User: What chemical problem does this site on Digenea dihydrofolate reductase pose for a small helical binder?

Advisor: It mixes greasy side chains, including leucine, methionine and phenylalanine, with charged groups and exposed loop backbone. A binder has to cover the nonpolar surface while giving partners to the polar groups it shields from water.

User: Here is the target: MKPLNIIVAVSNNWGIGLHGSLPWRLKKDMAFFKKLTTEAKPGLKNVVIMGRNTWNSIPEKFRPLQDRINIVVSSTLASAPPGVFVLPNLTACMDLLEQKLSCDADRIFVIGGSQLYKEVLEQKKYPVRIFCTHVMKDVECDAFFPEVNWDELKKIELPEVPSEVIEENGYTYKFSVYDITV

And the starting binder: MPRRFRFRSPEEYREYERLLEEFKEAYREYKERRRRNPDGDTISLYEFLKIISSEMPEELYDEFFDYVEEN

Folding the sequences together gives this model.
Amino acid sequence: MKPLNIIVAVSNNWGIGLHGSLPWRLKKDMAFFKKLTTEAKPGLKNVVIMGRNTWNSIPEKFRPLQDRINIVVSSTLASAPPGVFVLPNLTACMDLLEQKLSCDADRIFVIGGSQLYKEVLEQKKYPVRIFCTHVMKDVECDAFFPEVNWDELKKIELPEVPSEVIEENGYTYKFSVYDITV
Amino acid sequence: MPRRFRFRSPEEYREYERLLEEFKEAYREYKERRRRNPDGDTISLYEFLKIISSEMPEELYDEFFDYVEEN
């Protein structure tokens, strides 16, 4: 069974953002997100699942996100461009992927926002993999990732994920990968 | 400077500038949405930037993010 993959950058205090402010500028984290979400097995595409708020924040000229199967979780969104799936919940997304897109989809990424991350972490049906960028600083934030005890999760190593500590723009960070089995 | 001459033609440079302006406009639109609805359903700036940068050639990153920090 394919895991639900989360990609997130978090501070020591589980911060993921401060409203219209840029709490950190991490170019290698940006490039990492692009690489992970777009690179798939030959002939397949990765999937990006997002909430309505995330979808609405992308300007129309840049959505759907290229080279990826786009799924929006919403019970209220009336329409979407051709090729975009709108589904009422995460279970419906996984059913679609298993029943109708099983030969087209590679990895499944949940790209936000905070409420959808919470739903992924609370569900017990699908394994979860968290690609976490640990920003090694307490940072003032008003948006948070759900509190996760990283030491209790199974940390794994993947060849495509760098293991070294990175210093960039006054911040020290590293990539870690965690599995949550069901 | 040597970096300005990495473009093979004036047309390549103009295309770079056009594309960069499209992303700057996307950022300005994000800021206006957040200003109008500060407690609303607009995602954080960093989350927005991660998503939009996945649509962006990496050679635009430095100038685009400098723009974001300055504006």
């Amino acid at each position: 069974m394919k895991p639900l993959n989360i990609i997130v950058a978090v501070s020591n205090n589980w911060g993921i953002g401060l409203h219209g402010s840029l709490p950190w500028r991490l170019k290698k984290d940006m490039a990492f997100f692009k690489k992970l979400t777009t690179e798939a097995k030959p002939g397949l595409k990765n999937v990006v699942i997002m909430g309505r708020n995330t979808w609405n924040s992308i300007p129309e000229k840049f959505r759907p996100l290229q080279d990826r199967i786009n799924i929006v979780v919403s019970s209220t969104l009336a329409s979407a461009p051709p090729g975009v799936f709108v589904l009422p919940n995460l279970t419906a997304c996984m059913d679609l992927l298993e029943q109708k897109l099983s030969c087209d989809a590679d990895r499944i990424f949940v790209i936000g926002g905070s409420q959808l991350y919470k739903e992924v972490l609370e569900q017990k049906k699908y394994p979860v993999r968290i690609f976490c960028t640990h920003v090694m600083k307490d940072v003032e934030c008003d948006a948070f990732f759900p509190e996760v005890n990283w030491d209790e999760l199974k940390k794994i190593e993947l060849p495509e994920v760098p293991s070294e500590v990175i210093e960039e723009n006054g911040y020290t960070y590293k990539f870690s990968v965690y599995d949550i089995t069901v | 400077m040597p970096r300005r001459f990495r473009f093979r033609s004036p047309e390549e440079y103009r295309e770079y500038e056009r594309l960069l302006e499209e992303f700057k406009e996307a950022y300005r639109e994000y800021k206006e949405r957040r200003r109008r609805n500060p407690d609303g359903d607009t995602i954080s700036l960093y989350e927005f930037l991660k998503i939009i940068s996945s649509e962006m050639p990496e050679e635009l990153y430095d100038e685009f993010f400098d723009y974001v920090e300055e504006n």

What kind of evidence do we have?

Advisor: Every structure and effect on binding here is computed, not measured. Each variant is compared with the baseline, meaning the best design so far.

User: Suppose the binder carries Ile51Val in helix 2. Would it bind more poorly?

Advisor: No, it is predicted to be about as good, so the baseline stays. Ile51 rests against the target's Ile58, Leu65 and Ile111. The shorter valine gives up Ile111 but touches Phe33, apparently an even trade within a nonpolar patch.

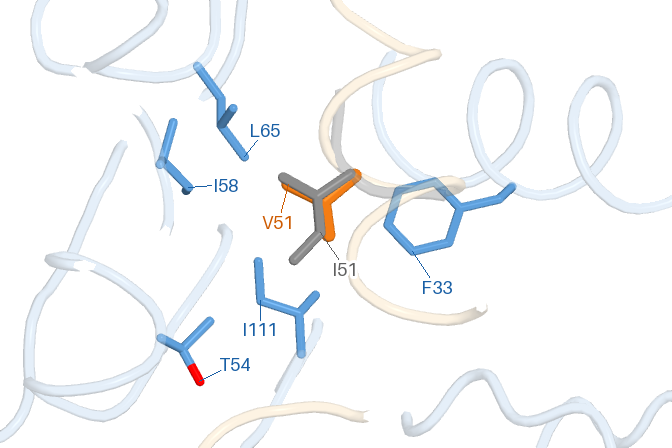
Ile51Val near target Phe33, Ile58, Leu65 and Ile111, with the old side chain gray, the new one orange and target residues blue. Dashes in these pictures mark polar contacts in a single prediction; only those that persist from model to model count as bonds in the text.

User: Would Asp39Arg, in the loop before helix 2, and Glu55Gln, in that helix, together strengthen the grip?

Advisor: Yes, predicted binding strengthens, and both enter the baseline. Neither residue at 39 makes lasting target contact. Glu55 forms a salt bridge with the target's Arg68 and hydrogen bonds with Gln66. Glutamine hydrogen-bonds to Arg68 and to the backbone of Phe62, Pro64 and Gln66. Its amide can donate hydrogen bonds as a carboxylate cannot, which may suit this loop, but neither change is tested alone.

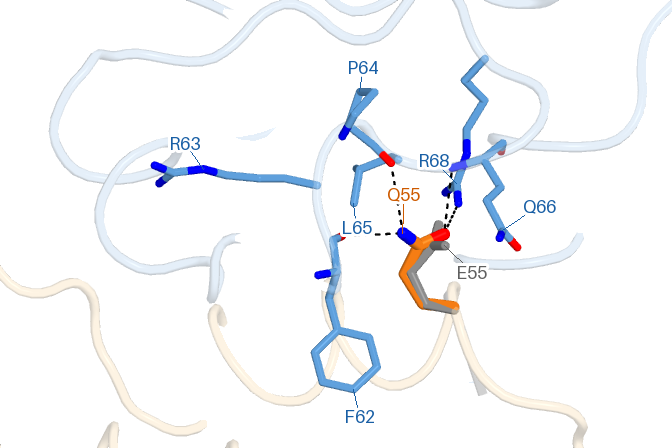
Glu55Gln with target Phe62, Pro64, Leu65, Gln66 and Arg68.

User: True or false: Leu49Ile in helix 2 with Phe65Tyr in helix 3 would outperform the baseline.

Advisor: False, they tie in the prediction, and neither is kept. Position 49 shifts from the target's Leu22 to Met30. Tyr65 retains phenylalanine's contacts with target Arg25 and Met30, while exchanging Lys27 for Leu22. The packing seems merely redistributed.

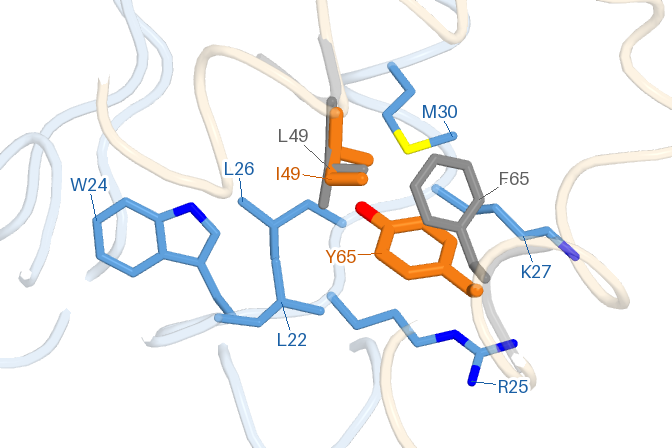
Leu49Ile and Phe65Tyr with target Leu22, Arg25, Lys27 and Met30.

User: Suppose Thr42Val is present in the binder's loop. Would binding suffer?

Advisor: No, it is expected to stay about the same, leaving the baseline unchanged. Both side chains only graze the target's Ser57, so exchanging a hydroxyl for a methyl probably matters little here.

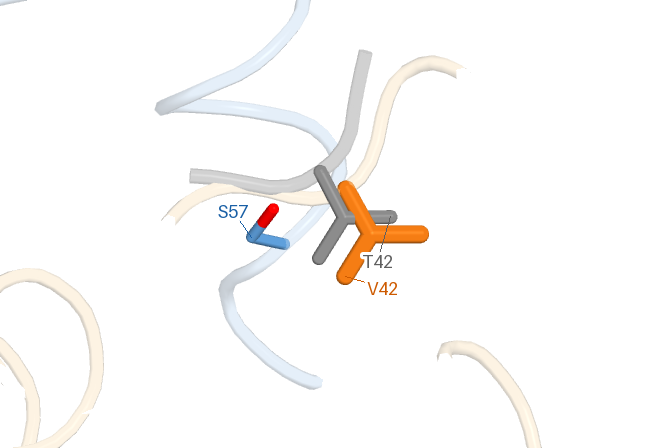
Thr42Val beside target Ser57.

User: Would Glu22Asp in helix 1 tighten the hold?

Advisor: No, modelled binding stays roughly where it is, and Glu22 remains. Glutamate only brushes the target's Lys61 and Phe62, whereas aspartate lies against both and forms a salt bridge with Lys61. That brings no clear gain, perhaps because water competes for such charges.

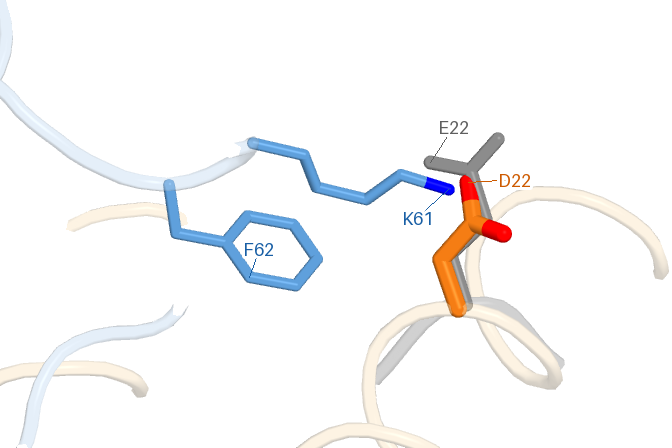
Glu22Asp with target Lys61 and Phe62.

User: True or false: Ile43Gln in the loop plus Ile51Tyr would beat the baseline.

Advisor: False, the prediction is a tie, so both isoleucines stay. Gln43 still lies against the target's Thr54 and Ser57, trading a backbone hydrogen bond to Ser57 for a bond to Thr54. Tyr51 leaves target Leu65, reaches Phe33 and Thr54, and hydrogen-bonds to the Ile111 backbone. The binder's Gln55 loses some of its loop contacts, which may offset those gains.

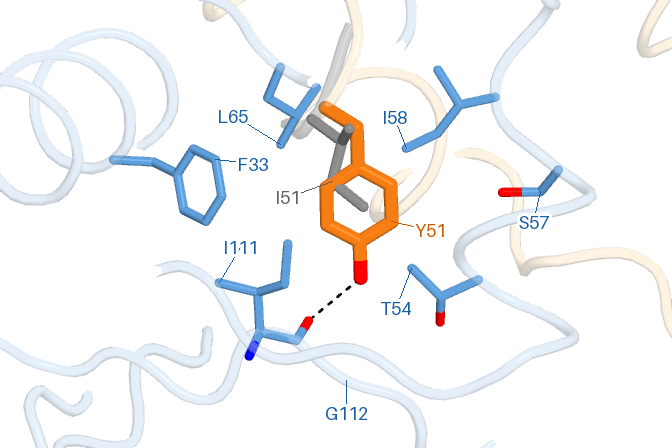
Ile51Tyr among target Phe33, Thr54, Ile58, Leu65 and Ile111.

User: Suppose Phe65Tyr comes alone. Would that make a poorer binder?

Advisor: No, it is computed to be about as good, and Phe65 stays. Either ring rests on the target's Arg25 and Met30. Tyrosine loses Lys27, and its hydroxyl finds no target hydrogen bond, suggesting that the ring does the useful work.

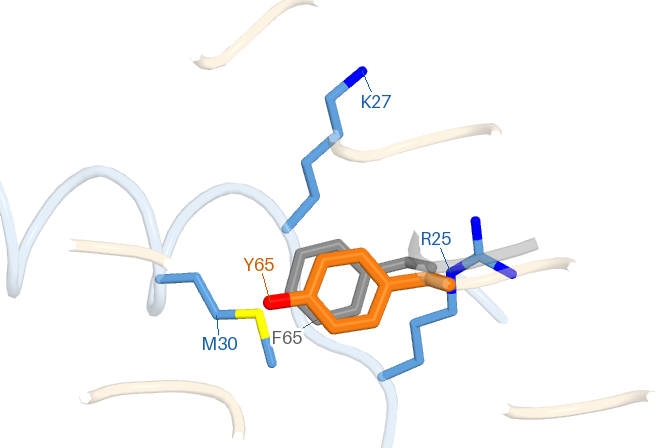
Phe65Tyr with target Arg25, Lys27 and Met30.

User: Would Ser44Trp in the loop and Glu58Phe in helix 3 strengthen the grip?

Advisor: No, predicted binding hardly moves, and neither is adopted. Ser44 touches the target's Gly17 and hydrogen-bonds to the Ile16 backbone. Tryptophan gives up that bond and spreads over Ile16, His19, Asp142 and Ala143. Glu58 skims target Ala31 and Lys34, while phenylalanine settles on Lys27. The binder's Tyr46 and Leu49 both lose target Leu22, so the new packing may simply replace old.

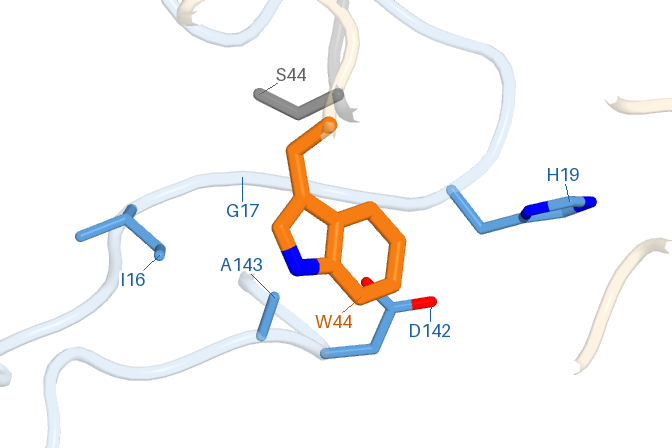
Ser44Trp with target Ile16, Gly17, His19, Asp142 and Ala143.

User: True or false: Ala26Lys in helix 1 would outperform the baseline.

Advisor: False, it is predicted to underperform, so Ala26 stays. Alanine sits against the target's Phe62. Lysine instead runs along Ser57, Ile58 and Pro59 and hydrogen-bonds to the Asn56 backbone, but brings its positive charge near Arg63. The binder's Arg18 also ends up near target Lys61, and its Asp41, Ile43 and Tyr46 lose contacts. Repulsion and added bulk plausibly disturb the fit.

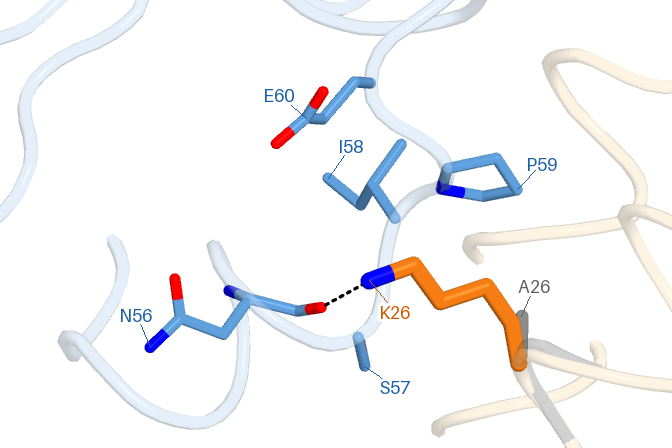
Ala26Lys with target Asn56, Ser57, Ile58 and Pro59, the old binder overlaid on the new pose.

User: Suppose Leu45Tyr is present at the start of helix 2. Would binding weaken?

Advisor: No, it is expected to be much the same, and the baseline holds. Leucine covers the target's Gly20, Ser21 and Leu22. Tyrosine keeps Gly20 and Ser21 but misses Leu22, so this loop appears to accept a ring without rewarding it.

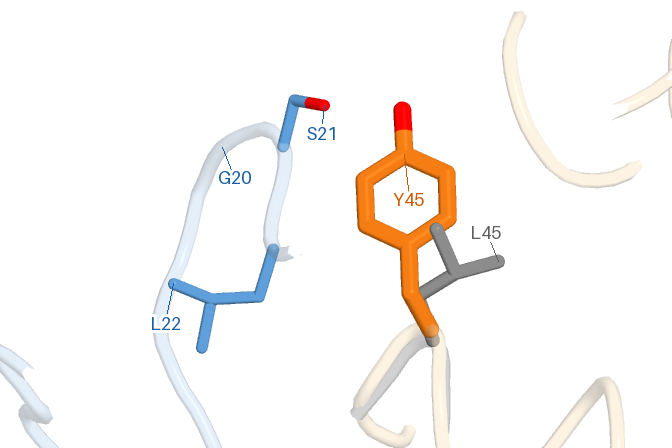
Leu45Tyr against target Gly20, Ser21 and Leu22.

User: Would Arg33Met in helix 1, together with Gln55Met, improve the grip?

Advisor: No, computed binding is roughly level, so neither is carried forward. Arg33 hydrogen-bonds to the target's Asn56 backbone, whereas methionine lies on Ser57 and Pro59. Met55 loses the amide's hydrogen bonds but nestles against target Phe62, Leu65 and Gln66, with its own backbone bonded to Gln66. Nonpolar contact may compensate for the lost polar bonds.

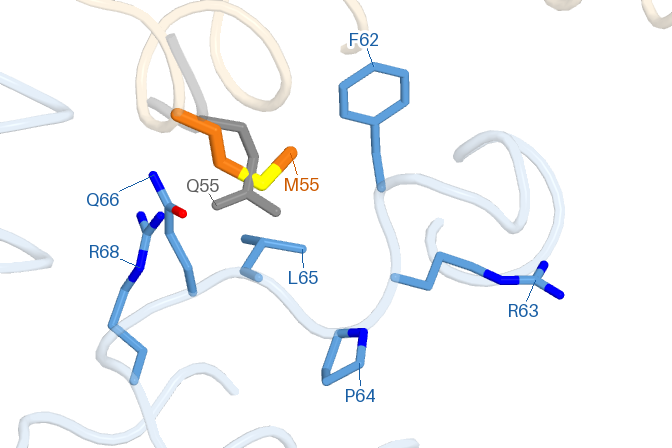
Gln55Met with target Phe62, Pro64, Leu65, Gln66 and Arg68.

User: True or false: Arg33Leu alone would do better than the baseline.

Advisor: False, the two are predicted to tie, and Arg33 remains. Leucine gives up the target's Asn56 and rests on Ser57. As with methionine, this suggests that arginine's hydrogen bond is replaceable.

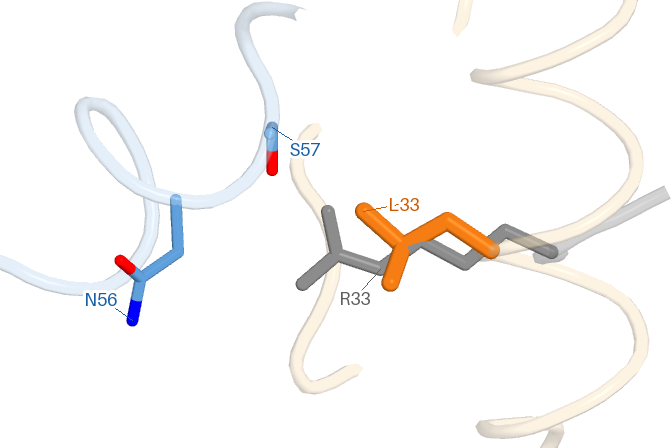
Arg33Leu beside target Asn56 and Ser57.

User: Suppose the loop carries Asp41Gly. Would the binder be poorer?

Advisor: No, it is modelled as about equal, and the baseline stands. Aspartate leans on the target's Asn53, while glycine, lacking a side chain, scarcely reaches Asn53 and Ser57. That contact seems to contribute little.

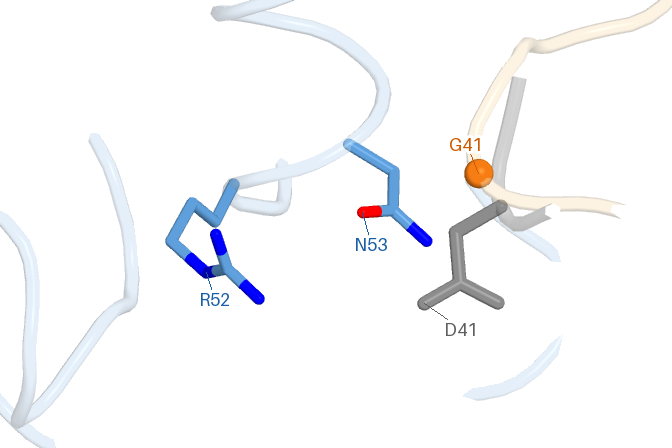
Asp41Gly near target Arg52 and Asn53.

User: Would Arg34Ile in helix 1 strengthen the hold?

Advisor: Yes, it strengthens predicted binding and joins the baseline. Arginine touches the target's His19 and Gly20 and forms a salt bridge with Asp142. Isoleucine keeps only His19, but the binder's Tyr30 gains a hydrogen bond to the Gly20 backbone, and its Ser44 meets target Leu18 and His19. A compact nonpolar side chain may let this target loop settle closer, outweighing the lost salt bridge.

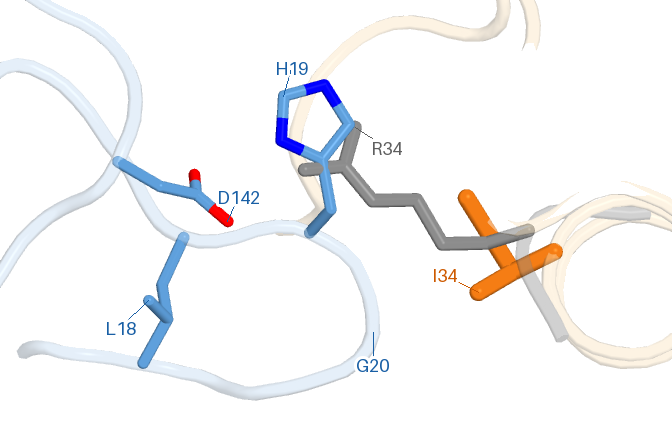
Arg34Ile with target Leu18, His19, Gly20 and Asp142.

User: True or false: Tyr46Trp in helix 2 would outperform the baseline.

Advisor: False, the prediction puts them level, so Tyr46 stays. Tyrosine contacts the target's Leu22, Pro23, Trp24 and Met30 and hydrogen-bonds to Asp29. Tryptophan trades Leu22 for Leu26 and touches Asp29 without that bond. Extra surface may balance the lost polar link.

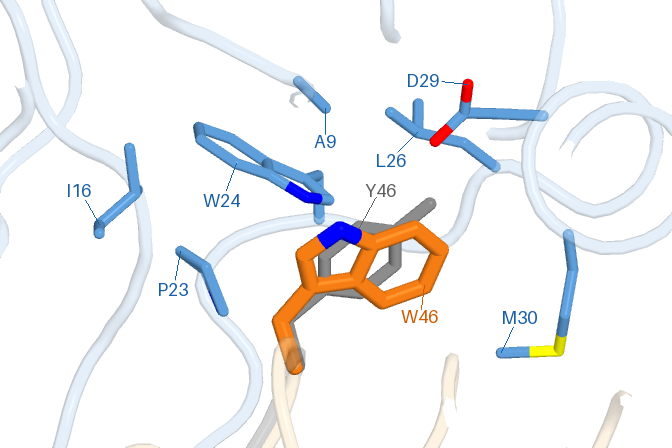
Tyr46Trp among target Pro23, Trp24, Leu26, Asp29 and Met30.

User: Which design comes out best overall?

Advisor: The one carrying Arg34Ile, Asp39Arg and Glu55Gln. It is predicted to bind far better than the starting binder, with a confidently modelled interface.

Its sequence is: MPRRFRFRSPEEYREYERLLEEFKEAYREYKERIRRNPRGDTISLYEFLKIISSQMPEELYDEFFDYVEEN

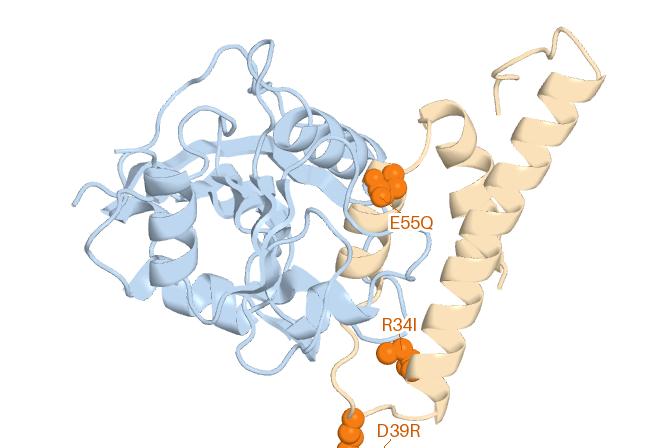
The whole final complex, with the target pale blue, the binder pale orange and the side chains that differ from the start as orange spheres.

User: So what does this target want from a binder?

Advisor: The predictions favor an interface centered on helix 2. Nonpolar binder residues at 45 and 49 and an aromatic at 46 cover the target's Gly20 to Trp24 stretch, while hydrophobic residues at 48, 51 and 52 meet its Ile58 to Leu65 region. The binder's Tyr46 and Lys50 partner target Asp29. On helix 3, a ring at 65 lies on target Arg25 and Met30, and acids at 62, 66 and 69 pair with Lys27 and Arg25. Several of these positions are never varied, so their roles rest on modelled contacts alone.

The predicted gains come with compact, nonpolar isoleucine at 34, beside the target's His19, and with neutral glutamine at 55 accompanied by Arg39. Methionine at 55 also looks acceptable alongside Met33, and positions 33, 41 and 42 tolerate the changes tried. Larger aromatics and an added salt bridge bring no clear predicted benefit. The thing to avoid is a long, positive side chain at 26, near the target's Arg63, where the predictions favor small alanine.